The site on this target, a gamma-glutamylcyclotransferase family protein from Sphingomonas, posed a problem of mixed chemistry. Aliphatic and aromatic side chains lay among charged ones and exposed backbone, so a binder had to cover greasy surface without stranding polar groups away from water. The binder was a nanobody, numbered here sequentially along its chain, as is the target. All statements about binding rest on computed assessments of predicted structures, and nothing was measured.

Target sequence: MAAKSSRSNGSDLTDPPLRLFAYGTLRDPLVQQRLFGRDLAGKPDALTGYVLASILIGGAIYPILHPGGSGDRVAGTALAVTGNDLAAADAYEGDDYARIAVTLESGRGAFVYVAAGGRE

Starting nanobody: QVQLQESGGGLEQAGDSLRLSCAASGLTFSGYPVGWFRQAPGKEREFVAYISPSGSYTYYTNSVKGRFTISRDNAKNTVYLQMNSLKPEDTAVYYCARQPTDDYYPAYIDFAYWGQGTQVTVSS

Predicted starting complex, target first:
């Protein structure tokens, strides 16, 4: 019954990073500081099969992804995140966005926020 | 007293350029999103442009993309709208606005602090 949580040196930043593909305001360094308490490491990347569209929220227009065709591609940044960062991002993005798992153009696994409109 | 003041509006010809300014007193733009909006006679106020807190990311309504540029100078507590290739359809009162200080959902709350507007008129 070895306790596995003790391998961290005071932080879970040494765990393999989760990735969040950002194409909107989560890339702003002041947003990152407010939400996560730090700037996040990121690498350029892209997501295929989605189209970049717009949504009106609170009187302003923001980017949002909808499913697209095989020729569609959205450029963005793959951010290194923790589980706590994802919880903060969920609250920040709100009910108009849903988080899903994807494979980026680079082959990296990542999460991304897309339109939450799947009514059934 | 908190005040946003737009300036730089005027009468222009189609194809001309114009730069609007929005200066704030009693509040800061630094660290907060700012937007430009416009209202033509008989129409609802509509979104024109948004700039993120650092200025790194901007968003535009489709009819102005490629023609208008929002920018900010946080040291001067001022936001700008550069309007190029003006069209008669751009005729409106232009307003700047800042989101409130609520940190809960900073990207997705209504704009709360508004200027009085500056008139832009574009003739053909």
């Amino acid at each position: 019954m070895a306790a596995k949580s003790s391998r961290s040196n005071g932080s879970d930043l040494t765990d393999p990073p989760l990735r969040l593909f950002a194409y909107g305001t989560l890339r702003d360094p002041l947003v990152q500081q407010r939400l996560f308490g730090r700037d996040l490491a990121g690498k350029p990347d892209a997501l295929t099969g989605y189209v970049l569209a717009s949504i009106l929220i609170g009187g302003a227009i923001y980017p949002i992804l909808h499913p697209g065709g095989s020729g569609d591609r959205v450029a963005g940044t793959a951010l290194a995140v923790t589980g706590n960062d994802l919880a903060a991002a969920d609250a920040y993005e709100g009910d108009d966005y849903a988080r899903i798992a994807v494979t980026l153009e680079s082959g990296r696994g990542a999460f991304v926020y897309v339109a939450a409109g799947g009514r059934e | 007293q908190v005040q946003l003041q737009e300036s730089g509006g005027g009468l222009e010809q189609a194809g001309d350029s114009l730069r609007l300014s929005c200066a704030a007193s009693g509040l800061t733009f630094s660290g907060y999103p700012v937007g430009w909006f416009r209202q033509a006679p008989g129409k609802e106020r509509e979104f024109v442009a948004y700039i993120s807190p650092s200025g790194s990311y901007t968003y535009y309504t489709n009819s102005v993309k490629g023609r208008f540029t929002i920018s900010r100078d946080n040291a001067k507590n001022t936001v700008y709208l550069q309007m190029n290739s003006l069209k008669p359809e751009d005729t409106a009162v232009y307003y700047c606005a800042r989101q409130p200080t609520d940190d809960y959902y900073p990207a997705y709350i209504d704009f709360a602090y508004w200027g009085q507007g500056t008139q832009v008129t574009v003739s053909s």

At the start, the binder's CDR2 lay against the target stretch from Thr25 to Val31, while CDR3 reached toward target Tyr62, Tyr92 and Glu93. Each round made substitutions in the reference, meaning the best design up to that point, and was compared with it.

## Round 1: positions 59 and 111

Tyr59→Leu + Phe111→Ser came out far behind in the prediction. In CDR2, Tyr59 had hydrogen-bonded to the backbone of target Thr25 and packed against that residue and Pro63, while Phe111 in CDR3 had rested on target Ala60. The variant could not be placed reliably. Losing two rings and a hydroxyl bond plausibly explained this, though the effects could not be separated.

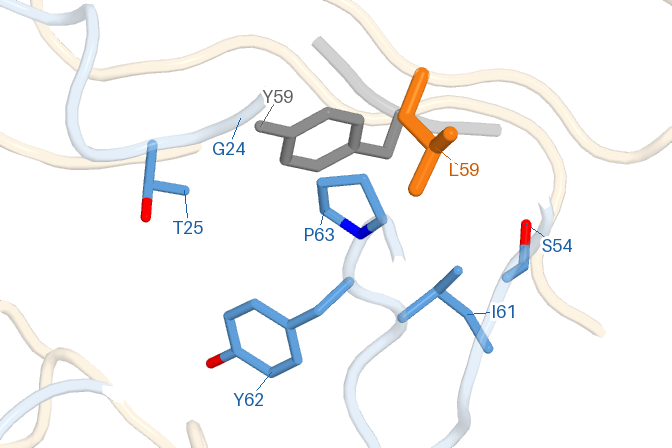
Tyr59→Leu near target Thr25, Tyr62 and Pro63, with the old side chain gray, the new one orange and target residues blue. These views use one predicted model apiece and draw its polar contacts as dashes; the description keeps to bonds found in a majority of the models.

## Round 2: positions 106 and 109

Pro106→Ile + Ile109→Tyr ranked lower. Binder Pro106 had leaned on target Tyr92, whereas Ile109 only grazed target Gly58. No dependable binding geometry emerged. Removing proline may have loosened CDR3, or the new tyrosine may have been too bulky.

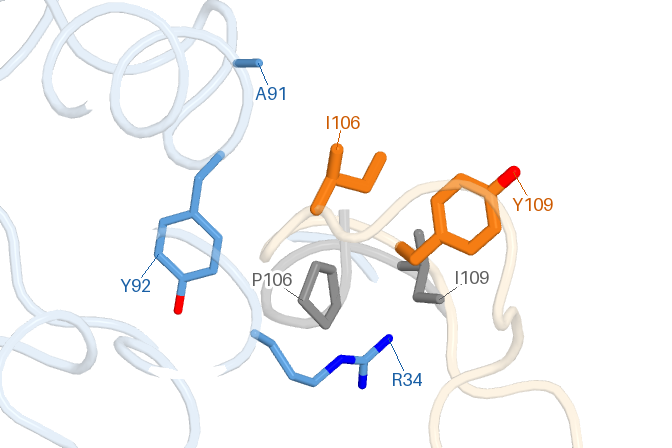
Pro106→Ile + Ile109→Tyr with target Arg34, Ala91 and Tyr92.

## Round 3: position 57

Tyr57→Phe was predicted to strengthen binding and became the reference. The CDR2 tyrosine had lain against target Arg27 and Asp28, but phenylalanine settled on target Gly24, Thr25 and Pro63. Without a hydroxyl to keep solvated, the ring probably suited this less polar patch.

Nearby, binder Ser56 gained a hydrogen bond to target Asp28. Binder Tyr59 traded its packing on target Thr25 for packing and a hydrogen bond with target Ser54, and framework Phe37 left target Gly59.

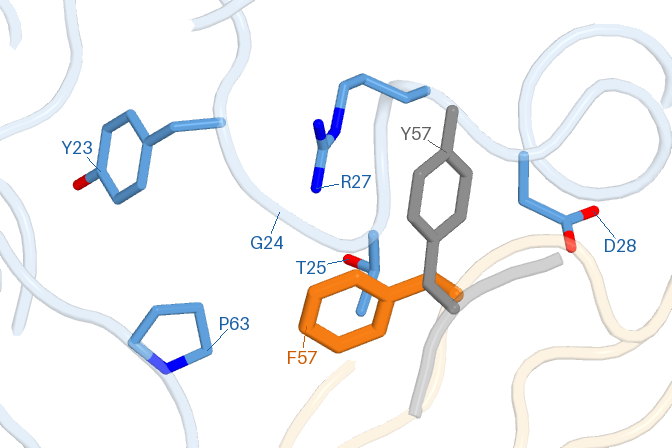
Tyr57→Phe among target Gly24, Thr25, Arg27, Asp28 and Pro63.

## Round 4: position 110

With Asp110→Pro, the design ranked much higher, and the substitution was carried forward. Both side chains only brushed target Gly58, so direct contact explained little. Elsewhere in CDR3, Asp102 gained a backbone hydrogen bond to target Arg34. Proline restricts backbone rotation and may have held the loop in a useful shape, although removing the negative charge could also have helped.

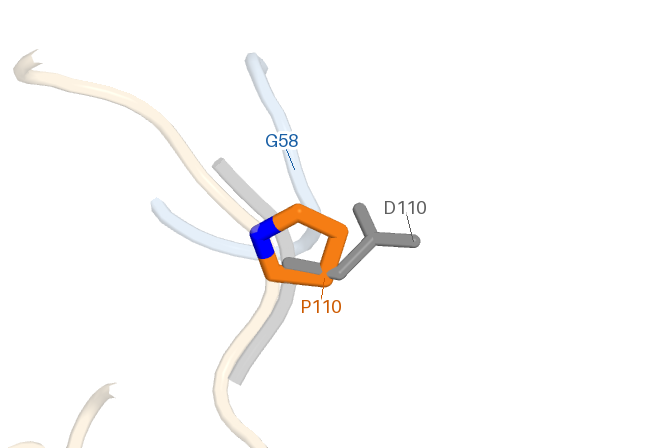
Asp110→Pro beside target Gly58.

## Round 5: positions 108 and 110

Tyr108→Arg + Pro110→Ile was predicted to weaken binding greatly. Binder Tyr108 had nestled among target Ile57, Tyr62, Glu93 and Tyr97, hydrogen-bonding to Glu93, while Pro110 had little direct contact. The variant's placement was uncertain. Arginine might pair with glutamate but mimics an aromatic ring poorly, and the loop had also lost proline's restraint, so either change could have been responsible.

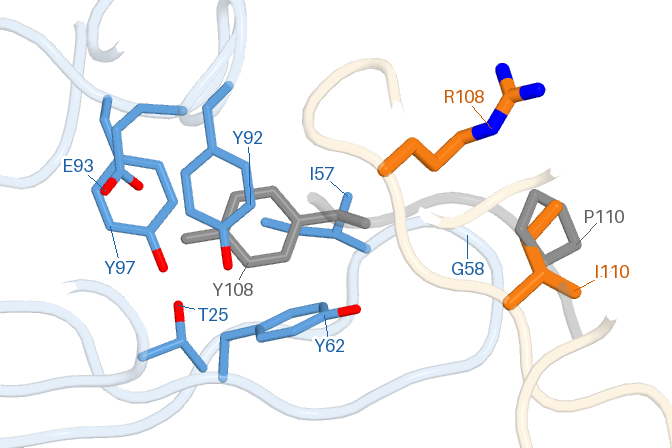
Tyr108→Arg + Pro110→Ile with target Ile57, Gly58, Tyr62, Glu93 and Tyr97.

## Round 6: position 53

Pro53→Tyr fell far behind in the prediction. The CDR2 proline had sat on target Leu30 and Val31. Tyrosine kept these partners and added packing and a backbone hydrogen bond with target Asp28, and binder Tyr104 reached target Arg34. However, binder Ser54 lost target Pro29 and binder Tyr105 lost target Arg34. The new contacts apparently did not make up for replacing a compact, rigid residue.

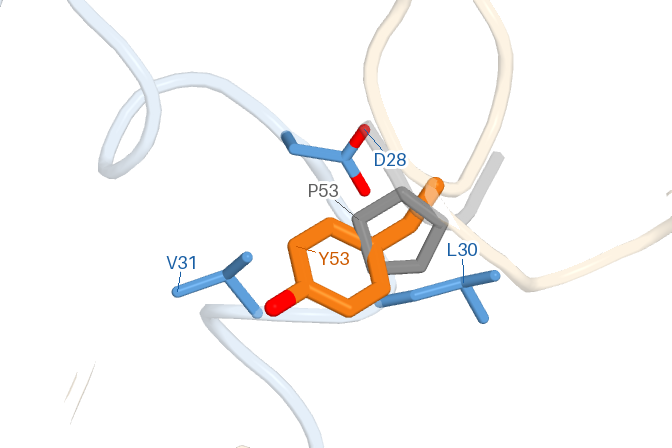
Pro53→Tyr against target Asp28, Leu30 and Val31.

## Round 7: positions 30 and 104

Ser30→Asn + Tyr104→Asn came out ahead in the prediction, and both joined the reference. In CDR1, Ser30 had made no consistent contact, and asparagine just skimmed target Leu30. Position 104 in CDR3 had no stable partner before or after. The contacts did not explain the gain, and neither substitution could be credited alone.

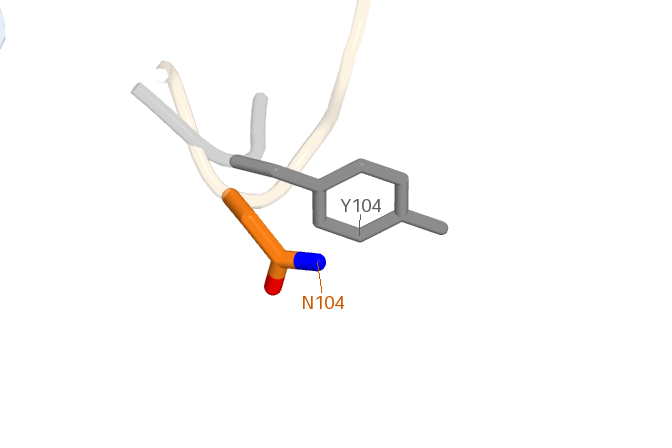
Tyr104→Asn, with no target residue close enough to be drawn.

## Round 8: positions 59 and 108

Tyr59→Ser + Tyr108→Trp ranked much lower. By then binder Tyr59 lay along target Ile61, Tyr62 and Pro63, hydrogen-bonding to target Ser54 and the backbone of target Ala53. Serine was probably too short to do the same, while tryptophan lacked the hydroxyl that binder Tyr108 had offered target Glu93. No trustworthy complex resulted, leaving their separate effects unresolved.

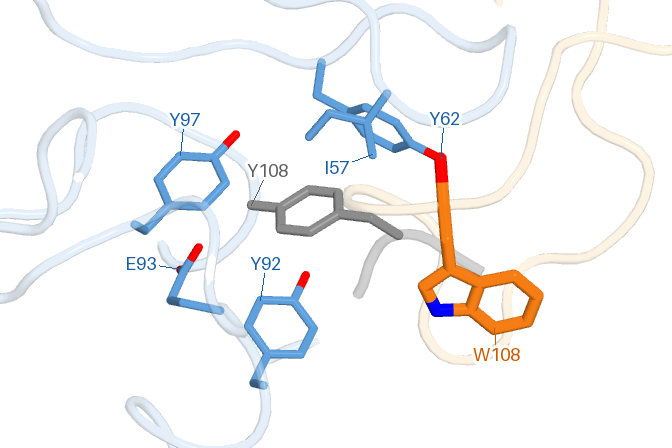
Tyr108→Trp among target Ile57, Tyr62, Tyr92, Glu93 and Tyr97.

## Round 9: position 55

Predicted binding weakened sharply with Gly55→Pro. Both residues made only glancing contact with target Asp28, but neighbouring binder Ser54 lost its packing on target Pro29. Glycine allows backbone angles that proline forbids, so the substitution may have strained the CDR2 turn.

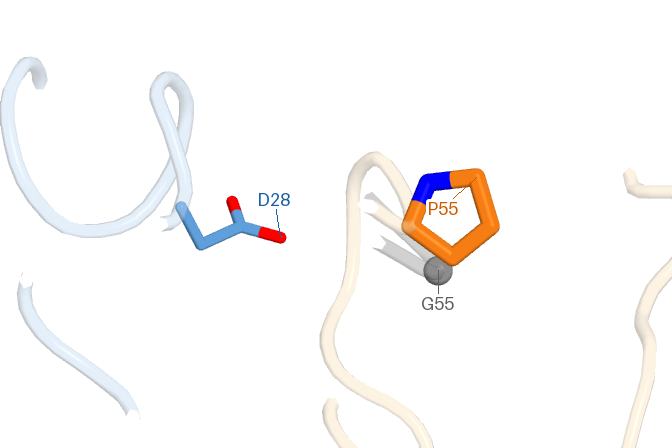
Gly55→Pro next to target Asp28.

## Round 10: position 50

Tyr50→Lys left the design far behind in the prediction. This CDR2 ring had packed against target Thr25 and Tyr62, and with lysine no convincing arrangement was found. A flexible, charged chain was probably a poor replacement for a flat ring against these uncharged residues.

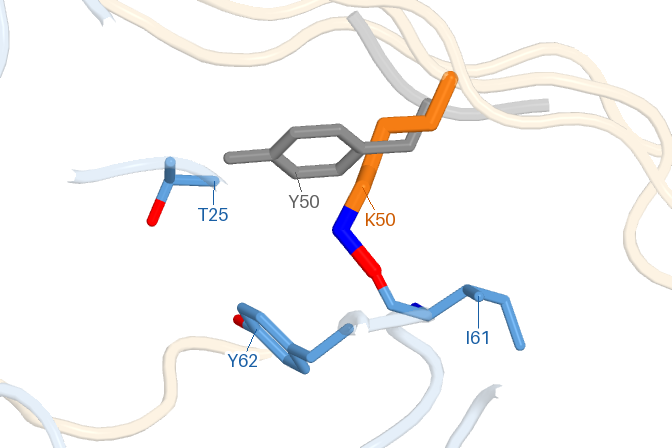
Tyr50→Lys near target Thr25, Ile61 and Tyr62.

## Round 11: position 108

Tyr108→Phe ranked far lower. The ring still touched target Ile57, Tyr62 and Glu93, but the hydrogen bond to Glu93 and the contact with target Tyr97 disappeared. The binder shifted, breaking hydrogen bonds from its Gln99 to target Tyr62 and from its Ala107 backbone to that of target Tyr92, and separating its Tyr105 from target Leu35.

Only a hydroxyl had been removed, the same chemical change that was favored at position 57. Here that group had a carboxylate partner and seemed to hold CDR3 in position.

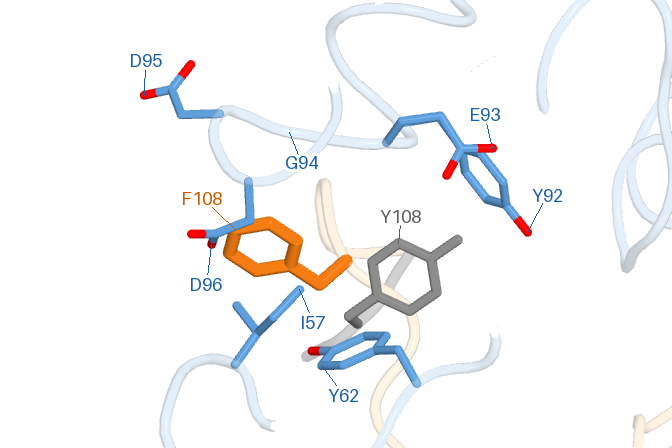
Tyr108→Phe with target Ile57, Tyr62, Tyr92 and Glu93.

## Round 12: position 108

Tyr108→Trp, this time alone, was predicted to weaken binding severely. Tryptophan kept target Ile57 and reached target Gly94, but gave up Tyr62, Tyr97 and Glu93, including the hydrogen bond. Its ring NH can donate such a bond, but presumably the larger ring could not reproduce tyrosine's geometry.

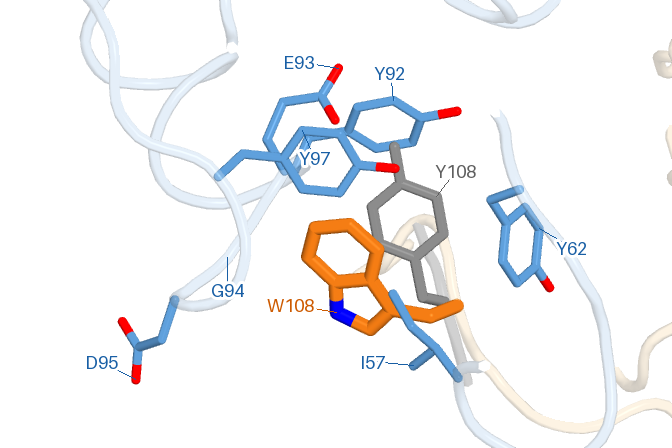
Tyr108→Trp with target Ile57, Tyr62, Glu93, Gly94 and Tyr97.

## Round 13: positions 105 and 110

The pair Tyr105→Ser + Pro110→Glu came out far behind in the prediction. Binder Tyr105 had spanned target Val31, Arg34, Leu35 and Tyr92, whereas serine held no lasting contact. Glutamate lay against target Gly58, as proline by then did. Uncovering the largely hydrophobic patch was the visible cost, but exchanging proline for a flexible acid could also have contributed.

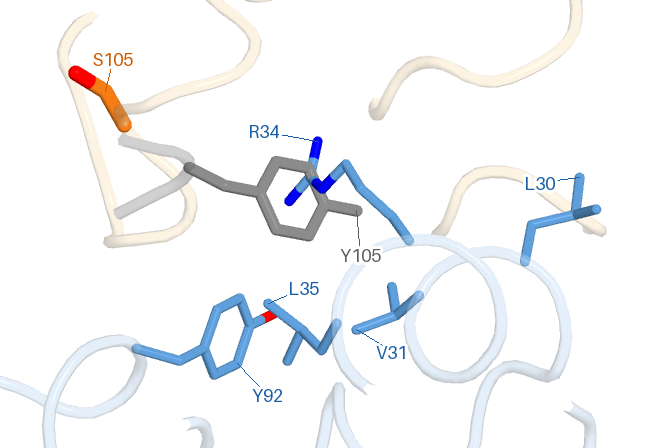
Tyr105→Ser facing target Val31, Arg34, Leu35 and Tyr92.

## Round 14: positions 103 and 108

Asp103→Glu + Tyr108→Ile ranked well below the reference, by a large margin. Either acid at binder position 103 scarcely reached target Arg34. Isoleucine retained only target Ile57 among tyrosine's partners, though binder Phe57 picked up target Arg27. The lost ring and bond to target Glu93 were the likelier cause, although this pair did not isolate them.

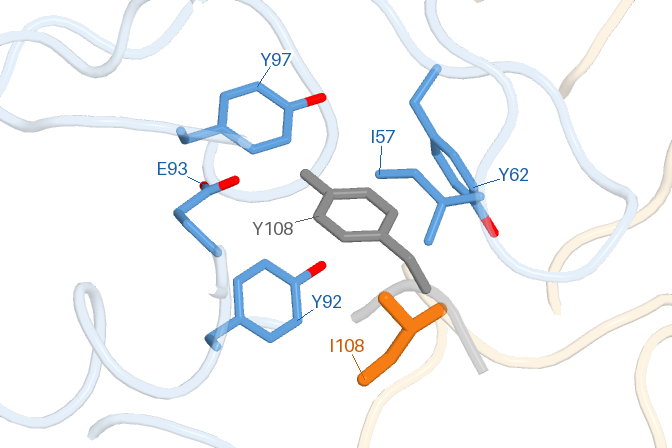
Tyr108→Ile among target Ile57, Tyr62, Glu93 and Tyr97.

## Round 15: position 107

Ala107→Tyr was predicted to weaken binding. The CDR3 alanine had packed on target Tyr92 and shared a backbone-to-backbone hydrogen bond with it. Tyrosine kept the packing but lost the bond. Binder Tyr108 gained contact with target Tyr92 as binder Tyr105 lost it, and binder Gln99 no longer bonded to target Tyr62. A small side chain probably let the two backbones approach closely.

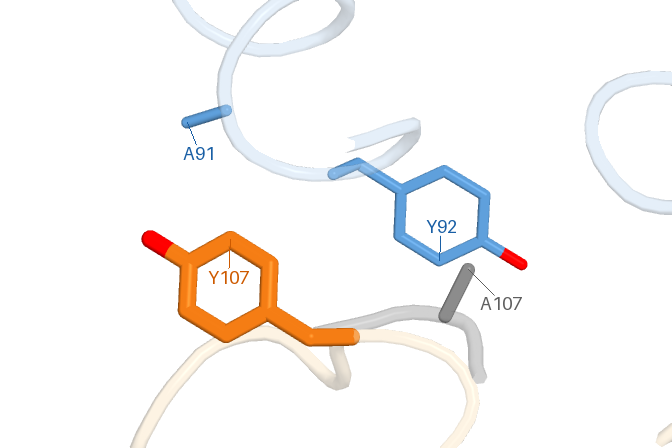
Ala107→Tyr beside target Ala91 and Tyr92.

## Round 16: position 56

Ser56→Thr ranked about level with the reference and was not carried forward. Threonine preserved the CDR2 hydrogen bond to target Asp28 and added contact with target Pro29. Both residues carry a hydroxyl, and the extra methyl appeared to be tolerated without benefit.

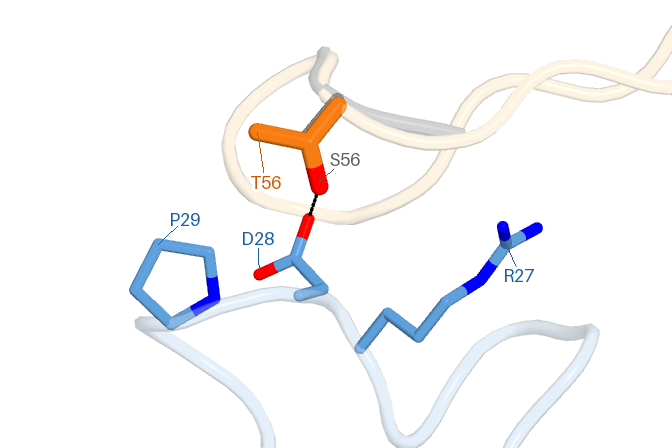
Ser56→Thr near target Arg27, Asp28 and Pro29.

## Round 17: positions 50 and 54

For Tyr50→Phe + Ser54→Ile, predicted binding was much weaker. Phenylalanine stayed on target Thr25 and Tyr62. Isoleucine kept serine's backbone hydrogen bond to target Asp28 and its packing on target Pro29 and Leu30, but lost the side-chain bond to Asp28. The binder moved, parting its Tyr105 from target Arg34 and its Ala107 from target Tyr92. Depriving the aspartate of a donor was a plausible cause, though both hydroxyls went together.

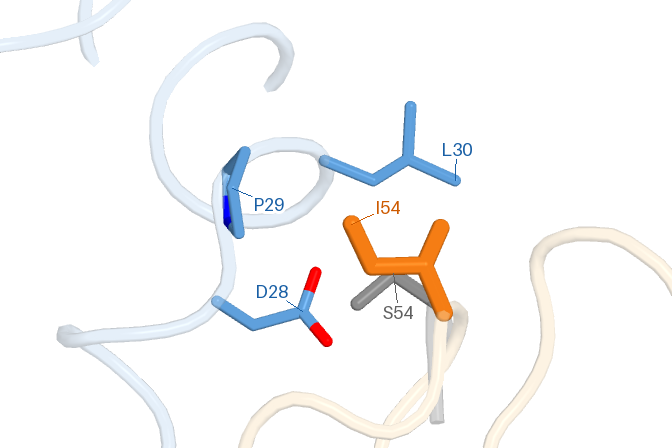
Ser54→Ile against target Asp28, Pro29 and Leu30.

## Round 18: position 53

Pro53→Ser ranked far lower. Binder Pro53 had covered target Leu30 and Val31, and the serine variant gave no reliable structure for the complex. Since both a larger and a smaller replacement fell behind, proline's compact nonpolar ring and constrained backbone probably suited this spot.

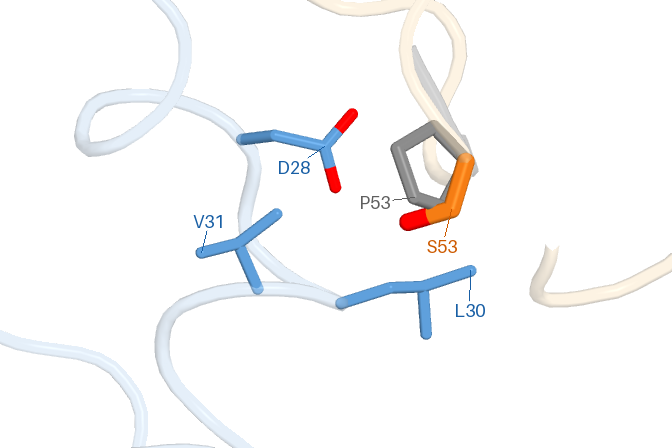
Pro53→Ser laid onto the earlier design's pose, with target Asp28, Leu30 and Val31.

## What the predictions favor

The best design was the reference set in round 7, carrying Ser30→Asn + Tyr57→Phe + Tyr104→Asn + Asp110→Pro. It ranked far higher than the start, with a confidently predicted interface.

Final nanobody: QVQLQESGGGLEQAGDSLRLSCAASGLTFNGYPVGWFRQAPGKEREFVAYISPSGSFTYYTNSVKGRFTISRDNAKNTVYLQMNSLKPEDTAVYYCARQPTDDNYPAYIPFAYWGQGTQVTVSS

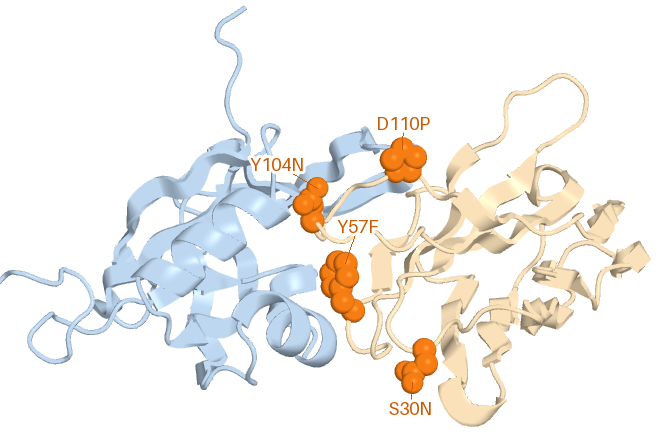
The final complex, with the target pale blue, the binder pale orange and side chains that differ from the start as orange spheres.

In CDR3, the predictions favored tyrosine at 108, with its ring among target Ile57, Tyr62 and Tyr97 and its hydroxyl on target Glu93. They also favored a small residue at 107 against target Tyr92, and proline at 110. Binder Tyr105 covered the patch around target Leu35, though it was only replaced as part of a pair.

In CDR2, they favored Pro53 on target Leu30 and Val31, glycine at 55, and Phe57 on target Gly24, Thr25 and Pro63. Hydroxyls at binder positions 52, 54 and 56 surrounded target Asp28, with serine or threonine serving at 56. The binder's Tyr50 and Tyr59 lay against target Tyr62, and its Phe47 and Phe111 against target Ala60, although of these only position 50 was varied alone.

The changes to avoid, by these predictions, were removing a hydroxyl that bonded to a target carboxylate, adding bulk at 53, 107 or 108, putting serine at 53 or lysine at 50, and forcing proline into position 55.